Interviewer: The target is a transglycosylase from Clostridium, perhaps just one domain of it. The binder is a minibinder of 83 residues. Here are the two starting sequences.
Target: MKVKCENTNCKHEFEPQVKEQYLGAMISETYFECPRCDAKYIICLDNPKTRKLKNNIEKIRESLNSNLPKNFKNALNVALKDNINVHKQVMSKLMKGEYEWRYQAK
Starting design: SDDDDAGDEADVLIAIAEFFREVTKENGGKITSAEIAVLERRLKRVSGHKGAVVKALKAAFKTSDDVEETFDDLLEAVKELFQ

Predicted starting complex, target first:
């Protein structure tokens, strides 16, 4: 899938090469760069909370593939939706710098 | 605290789902003290709530041999914990 560089003087279209780097304070960054202008585009950040939420979401989806009682599947679907929503909220705060960084806040 | 509760509730529900599959697959729907110990061990990572869930399991086991009814009772107990 191709993306277009958002720099006004670039607008290069390319296949993104996804990279990950550690930023400290238990935070990692997933990003790609425009090969023409080196502009950096952040896809997501992860901290211990978003990693736990991603793991829970994955495990819930695996559990839903098995034969479970209807009421239990309903509870898992609610938990899935809740964990996805919390993940979006925490991710949004991380990307905006609004979430209190563990090391800095304490 | 809401953020932590959603993750902790998911951990408990996942552990119970795995437990249900094992009980149904291997034991024909009978819950034993050995299986309760396994569930308690799995809940070890969900701090603060393993005791309440195990207590609810033991109470439900005393009132019914029906696996689905037992797990319905467990679901209600989990809901009470994470209101």
């Amino acid at each position: 899938m191709k993306v277009k560089c958002e720099n006004t003087n670039c607008k290069h279209e390319f296949e993104p090469q996804v990279k990950e780097q550690y930023l400290g304070a238990m935070i990692s960054e997933t990003y790609f760069e425009c090969p023409r202008c080196d502009a950096k585009y952040i896809i997501c950040l992860d901290n211990p909370k978003t990693r736990k939420l991603k793991n829970n979401i994955e495990k819930i989806r695996e559990s839903l593939n098995s034969n479970l009682p209807k009421n239990f599947k309903n509870a898992l679907n609610v938990a899935l939706k809740d964990n996805i929503n919390v993940h979006k909220q925490v991710m949004s705060k991380l990307m905006k710098g609004e979430y209190e960084w563990r090391y800095q806040a304490k | 605290s809401d953020d932590d509760d959603a993750g902790d509730e998911a951990d408990v529900l996942i552990a119970i789902a795995e437990f249900f599959r094992e009980v149904t697959k291997e034991n024909g729907g009978k819950i034993t003290s050995a299986e309760i110990a396994v569930l308690e061990r799995r809940l070890k990572r969900v701090s603060g709530h393993k005791g309440a869930v195990v207590k609810a399991l033991k109470a439900a086991f005393k009132t019914s041999d029906d696996v689905e009814e037992t797990f319905d009772d467990l679901l209600e107990a989990v809901k009470e914990l994470f209101q």
How does the starting design sit?

Designer: Mostly through its first helix, which lies against two target helices and the loop between them. Near the start of that helix, the binder's Asp3 and Asp4 pair with the target's Lys49, and Asp8 and Asp11 pair with Lys52. The backbones of Gly7 and Ala6 hydrogen-bond to the target's Asn56 and Asn83. Further along, Ala10 and Ile14 sit against Asn56, Leu13 and Ile16 against Phe72, Ala17 against Leu68 and Phe72, and Phe20 against Leu68 and Pro69. The binder's fourth helix adds Leu75, which touches Asn71, Phe72 and Ala75 of the target. All of this is computed: no laboratory affinity measurement supports the structures or the rankings, so every outcome here is a prediction.

Interviewer: The first round is G7W/F20M, with one swap near each end of helix 1's contact surface. What happens?

Designer: It scores below the baseline, so the starting design stays. Gly7 had offered only its backbone, to Asn56, while Phe20 covered Leu68 and Pro69. With both replaced, the model can't place the binder dependably, so there are no new contacts to read, and neither swap can be singled out.

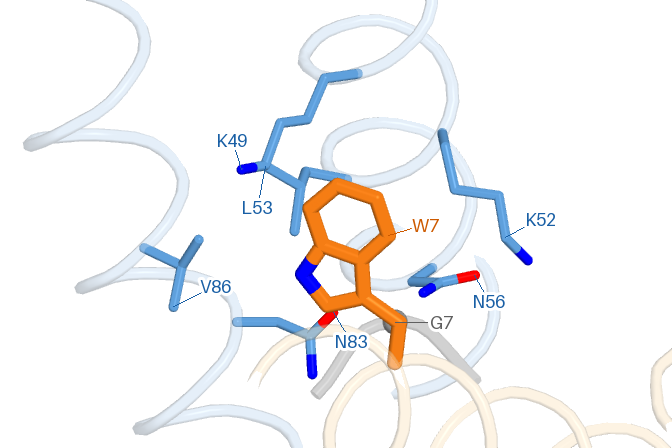
Close-up of G7W, with the old side chain in gray, the new one in orange and the target's Lys49, Lys52, Leu53, Asn56, Asn83 and Val86 in blue. These views use one predicted model apiece and draw its polar contacts as dashes; some don't hold up in repeat predictions, and the text doesn't count them.

Interviewer: Next is A17R/R21M, two positions one helical turn apart. Does the baseline change?

Designer: No, this pair scores far below it. Ala17 was a small side chain against Leu68 and Phe72, and Arg21 rested on Ser66. The predicted placement is again unreliable. A long, charged arginine probably suits that greasy spot poorly, though the methionine came with it and may share the blame.

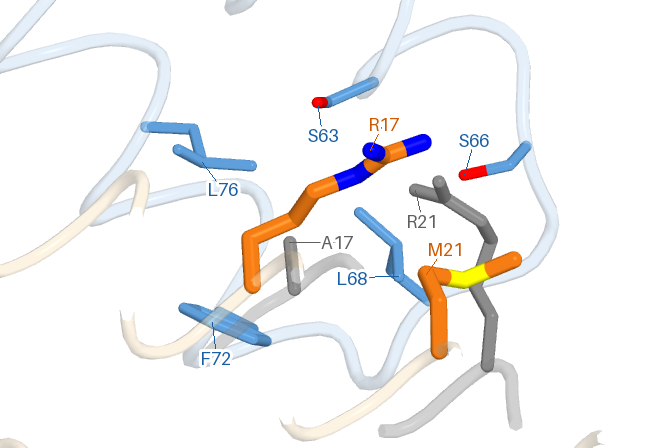
Close-up of A17R and R21M, with the target's Ser63, Ser66, Leu68, Phe72 and Leu76.

Interviewer: Position 17 comes up again in A17E/F20L, this time with an acid. How does that do?

Designer: Far below the baseline, which is kept. Ala17 and Phe20 both touch Leu68 in the starting design, so this round alters two neighbouring hydrophobic contacts at once. No dependable pose comes back. Glutamate's charge is a likely problem beside Leu68 and Phe72, but the loss of Phe20's ring can't be separated from it.

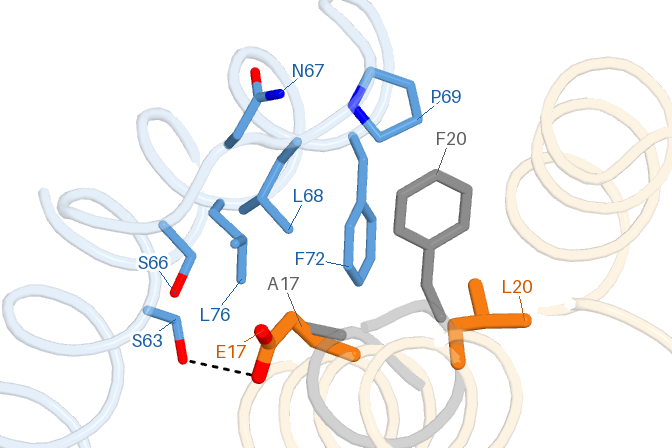
Close-up of A17E and F20L, with the target's Ser63, Ser66, Asn67, Leu68, Pro69, Phe72 and Leu76.

Interviewer: Now a single swap on helix 4, L75I. It's the same size and just as greasy. Does that matter?

Designer: It does: the swap scores below the baseline and is dropped. Leu75 reached Asn71, Phe72 and Ala75, whereas Ile75 keeps only Phe72. The binder's Leu13 picks up Ala75, which evidently doesn't make up the difference. The likely reason is shape, since isoleucine branches closer to the backbone than leucine does.

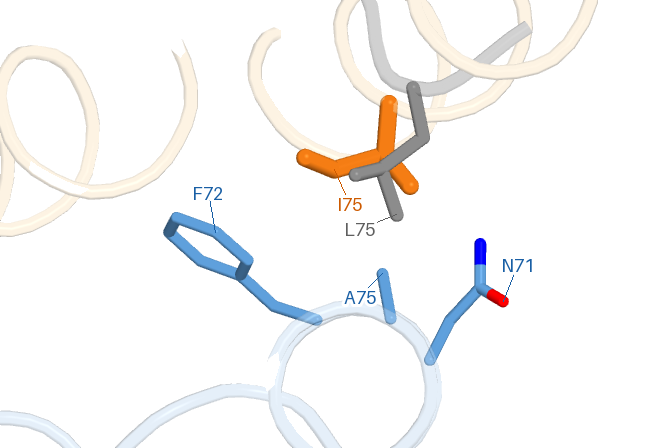
Close-up of L75I, with the target's Asn71, Phe72 and Ala75.

Interviewer: L13I/F20N makes a similar leucine-to-isoleucine change on helix 1, plus a polar residue at 20. Where does it land?

Designer: Below the baseline, so nothing carries forward. Ile13 leaves Phe72 for Ala75 and Leu76, and Asn20 gives up Leu68 and Pro69 to lie on Phe72. Arg21 also loses Ser66, while Asp72 of the binder gains Asn71. A polar asparagine is probably a weak replacement for an aromatic ring here, but the round doesn't isolate it.

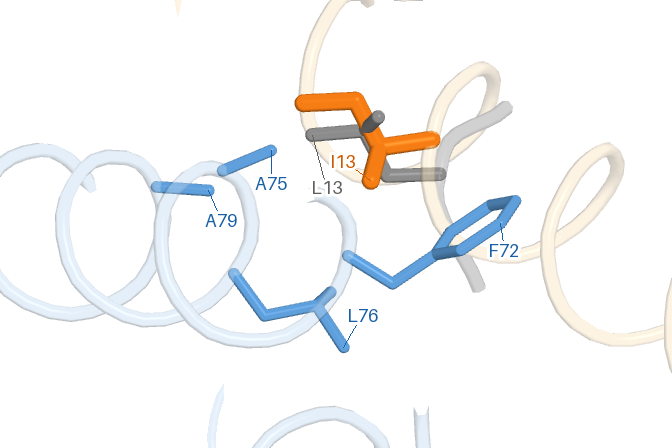
Close-up of L13I, with the target's Phe72, Ala75, Leu76 and Ala79.

Interviewer: A10Q puts a longer, polar side chain in the middle of helix 1. Does it find partners?

Designer: It finds several, yet it scores below the baseline. Ala10 simply sat against Asn56. Gln10 hydrogen-bonds to Asp82 and Asn83 and touches Ala79, but contact with Asn56 goes, and so does Ala6's backbone bond to Asn83. My inference is that the larger side chain disturbs a close fit, and that the new hydrogen bonds don't repay the cost.

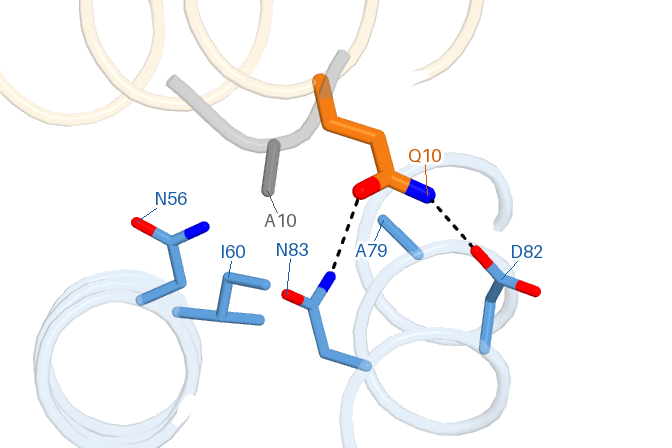
Close-up of A10Q, with the target's Asn56, Ile60, Ala79, Asp82 and Asn83.

Interviewer: D11K/L81V reverses the charge at 11 and trims a side chain on helix 4. What's the verdict?

Designer: It scores above the baseline and becomes the new one. That's surprising at position 11, where Asp11 had a salt bridge to Lys52 and Lys11 now lies against that same lysine, like charge beside like. Position 81 has no steady target contact before or after. Leu13 gains Ala75 and Arg21 loses Ser66. The contacts don't explain the gain, and the two swaps can't be told apart.

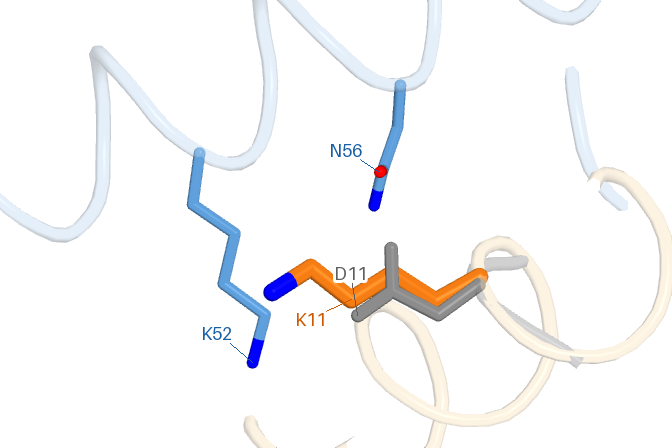
Close-up of D11K, with the target's Lys52 and Asn56.

Interviewer: Back to position 10 with A10G, which goes smaller instead of larger. Is that any gentler?

Designer: Harsher, in fact: it scores far below the baseline. Gly10 is only marginally in contact with Asn56 and Asn83, and the binder also loses Leu13's contact with Ala75 and Ala17's with Leu68. Glycine has no side chain to fill the space and tends to loosen helices, which probably accounts for at least part of the drop.

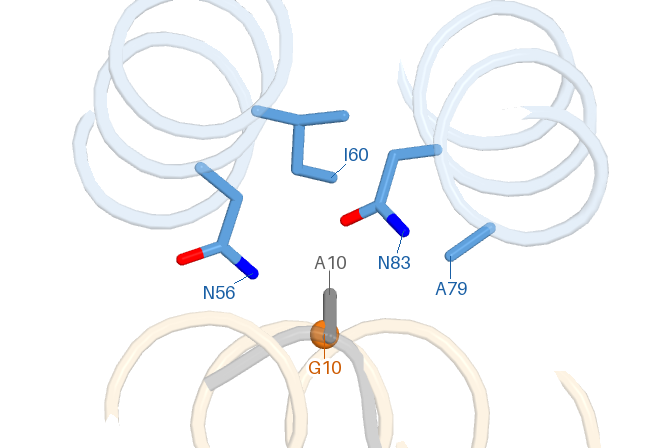
Close-up of A10G, with the target's Asn56, Ile60, Ala79 and Asn83.

Interviewer: K11E flips the charge at 11 once more, on its own this time. Which way does it go?

Designer: Up. It scores above the baseline and is carried forward, with L81V still in place. Lys11 faced a like charge, while Glu11 forms a salt bridge with Lys52 and still lies along it. Leu13 loses Ala75 and Phe71 loses Phe72, so the improvement comes despite some lost hydrophobic contact. Opposite charges are the natural explanation.

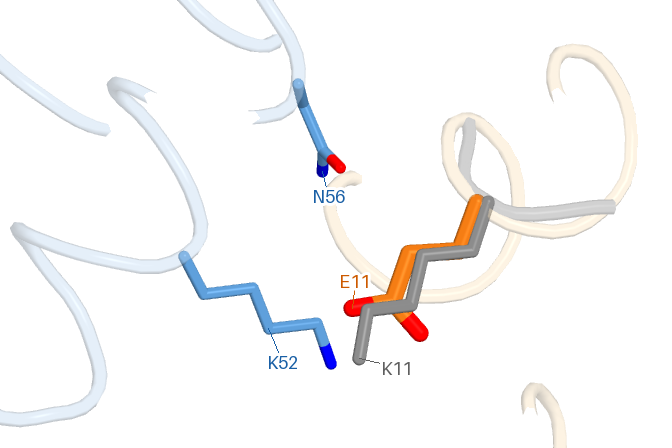
Close-up of K11E, with the target's Lys52 and Asn56.

Interviewer: E18H/D72K changes two acids, one on helix 1 and one on helix 4. Do they matter?

Designer: Hardly: the round scores level with the baseline, which stays as it was. Glu18 was only just within reach of Lys59, and Asp72 of Asn71. Neither His18 nor Lys72 keeps a steady contact. Swapping residues that contributed so little would be expected to change little.

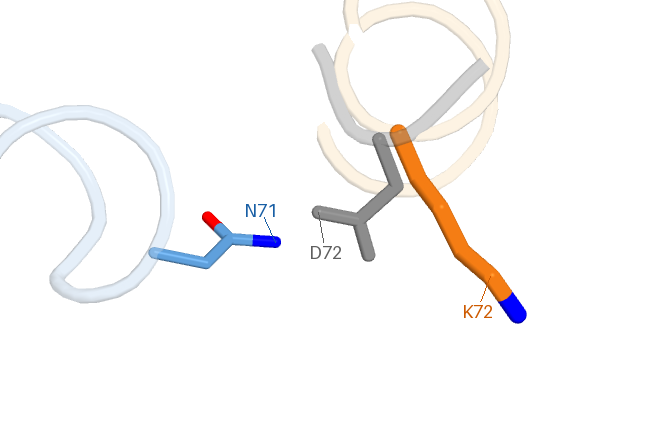
Close-up of D72K, with the target's Asn71.

Interviewer: L75Y tries a large aromatic residue where isoleucine has already been tested. Does the ring help?

Designer: Apparently not, as it scores below the baseline. Tyr75 still touches Asn71, Phe72 and Ala75, exactly as Leu75 did, and Phe71 of the binder even regains Phe72. The contact list therefore gives no reason for the loss. Tyrosine's extra bulk may fit less comfortably, but that's a guess.

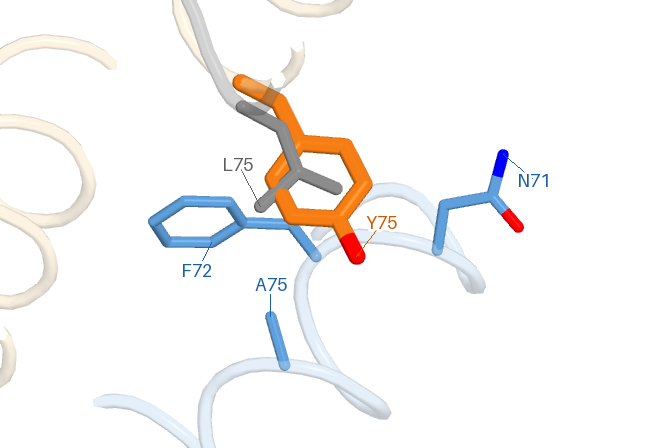
Close-up of L75Y, with the target's Asn71, Phe72 and Ala75.

Interviewer: E11D/E68I shortens the acid at 11 and puts a greasy residue at 68 on helix 4. How does it compare?

Designer: It falls below the baseline and goes no further. Asp11 keeps the salt bridge to Lys52 but no longer lies along that side chain, as Glu11 did. Glu68 had only a marginal contact with Pro69, and Ile68 has none. Elsewhere, Leu75 loses Ala75 while Phe71 gains Phe72. Glutamate's extra length may be useful at 11, though E68I clouds the comparison.

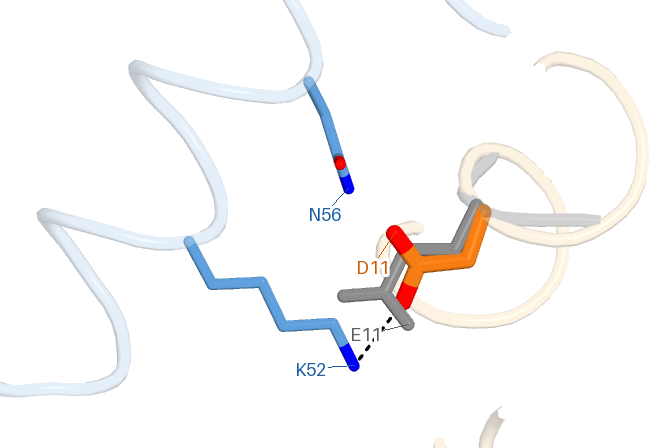
Close-up of E11D, with the target's Lys52 and Asn56.

Interviewer: L13R/F71W places a charge in the middle of helix 1 and a bigger ring on helix 4. What comes of it?

Designer: A large drop, far below the baseline. Leu13 sat on Phe72, but Arg13 lies against Ala75 instead. Trp71 keeps Pro69, trades Leu68 for Asn71, and Leu75 loses Ala75. A positive charge is a doubtful match for this hydrophobic stretch, which is the likelier trouble, although the tryptophan isn't cleared.

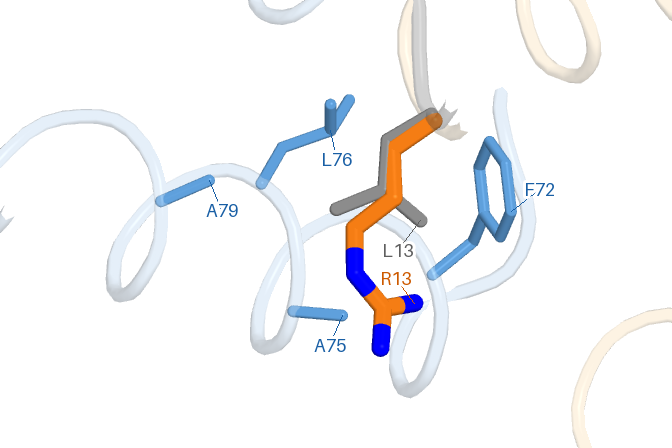
Close-up of L13R, with the target's Phe72, Ala75, Leu76 and Ala79.

Interviewer: A6V/A17L enlarges two alanines on helix 1 while keeping both greasy. Is there room?

Designer: Probably not, since the pair scores far below the baseline. Ala6 gave a backbone hydrogen bond to Asn83, and Ala17 fitted against Leu68 and Phe72. With both enlarged, no dependable pose emerges. Size is the suspect, because the hydrophobic character is unchanged, but the round doesn't say which position suffers.

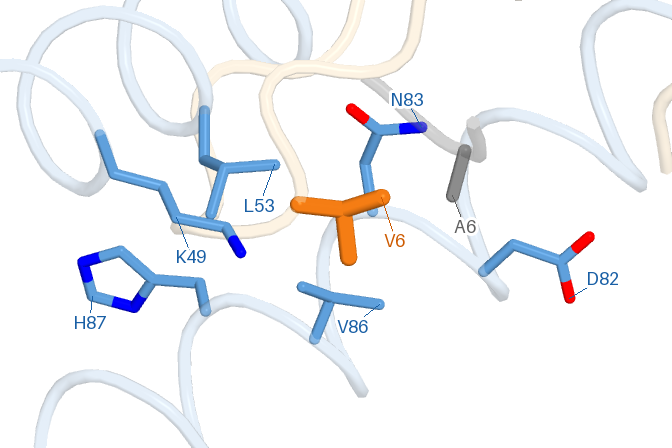
Close-up of A6V, laid onto the earlier design's pose, with the target's Lys49, Leu53, Asp82, Asn83, Val86 and His87.

Interviewer: G7I/F20Y returns to the two positions from the opening round, with different residues. Same result?

Designer: A different one: it scores above the baseline and replaces it. Ile7 covers Lys49, Lys52 and Leu53, and its backbone still bonds to Asn56. Tyr20 rests on Leu68 and Pro69, where Phe20 had lately lost steady contact. Leu13 regains Ala75, but Asp8 and Glu11 both let go of Lys52. The added hydrophobic and aromatic contact probably outweighs those lost charge pairs, with credit shared between the swaps.

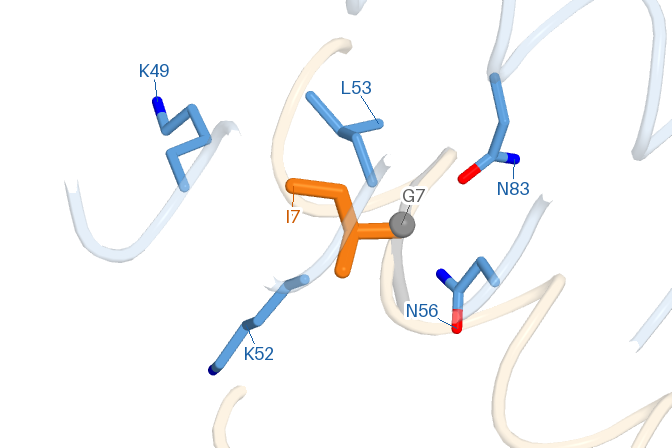
Close-up of G7I, with the target's Lys49, Lys52, Leu53, Asn56 and Asn83.

Interviewer: And F82L, close to the binder's tail?

Designer: It scores below the baseline, so Phe82 stays. Neither Phe82 nor Leu82 steadily touches the target. Asp3 gains a salt bridge with Lys49, Glu9 ends up near the like-charged Asp82, and Ala17 loses Leu68. Those contacts don't explain the drop. The ring may matter within the binder itself, but nothing here shows that.

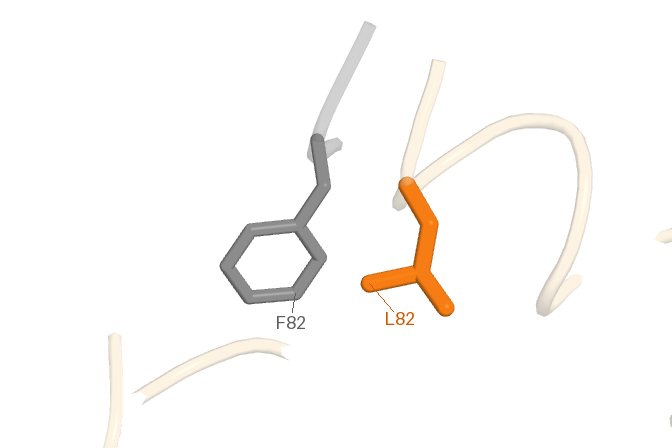
Close-up of F82L, with no target residue near enough to be drawn.

Interviewer: So which design finishes on top?

Designer: The one from G7I/F20Y, which also carries Glu11 and Val81. It scores far above the starting design, and its interface is predicted with confidence.
Final design: SDDDDAIDEAEVLIAIAEFYREVTKENGGKITSAEIAVLERRLKRVSGHKGAVVKALKAAFKTSDDVEETFDDLLEAVKEVFQ

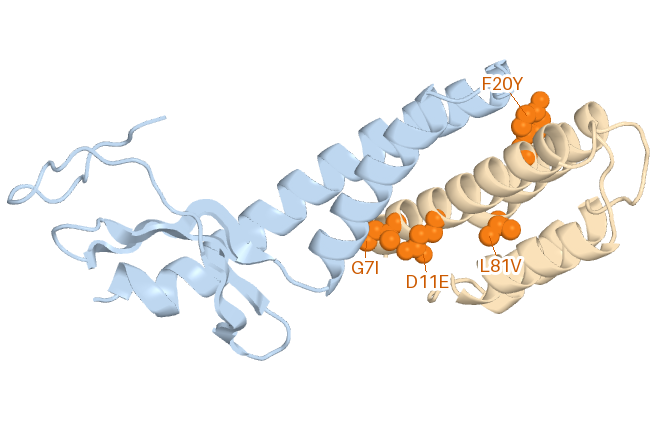
The whole final complex, with the target in pale blue, the binder in pale orange and the side chains that differ from the start as orange spheres.

Interviewer: What does this target want from a binder, then?

Designer: The predictions favor a mostly hydrophobic first helix, closely fitted around the target's Phe72, Leu68 and Pro69. Position 13 favors leucine, and position 17 a small alanine: arginine, glutamate and leucine there all come with large drops, though always beside another swap. Position 10 gives the cleanest lesson, because glutamine and glycine each fail alone, so alanine's size looks right. Position 20 seems to want an aromatic ring, with tyrosine in the best design and methionine, leucine and asparagine all in losing pairs. Position 7 accepts isoleucine, while tryptophan was tried only alongside F20M.

On helix 4, leucine at 75 beats both isoleucine and tyrosine in single swaps. Near the target's Lys49 and Lys52, acids are the sensible choice. Glutamate beats lysine at 11 in a direct comparison, even though its salt bridge is absent from the final model. What to avoid is charge against the Phe72 surface, extra bulk where alanine fits, and the assumption that more hydrogen bonds mean a better predicted binder.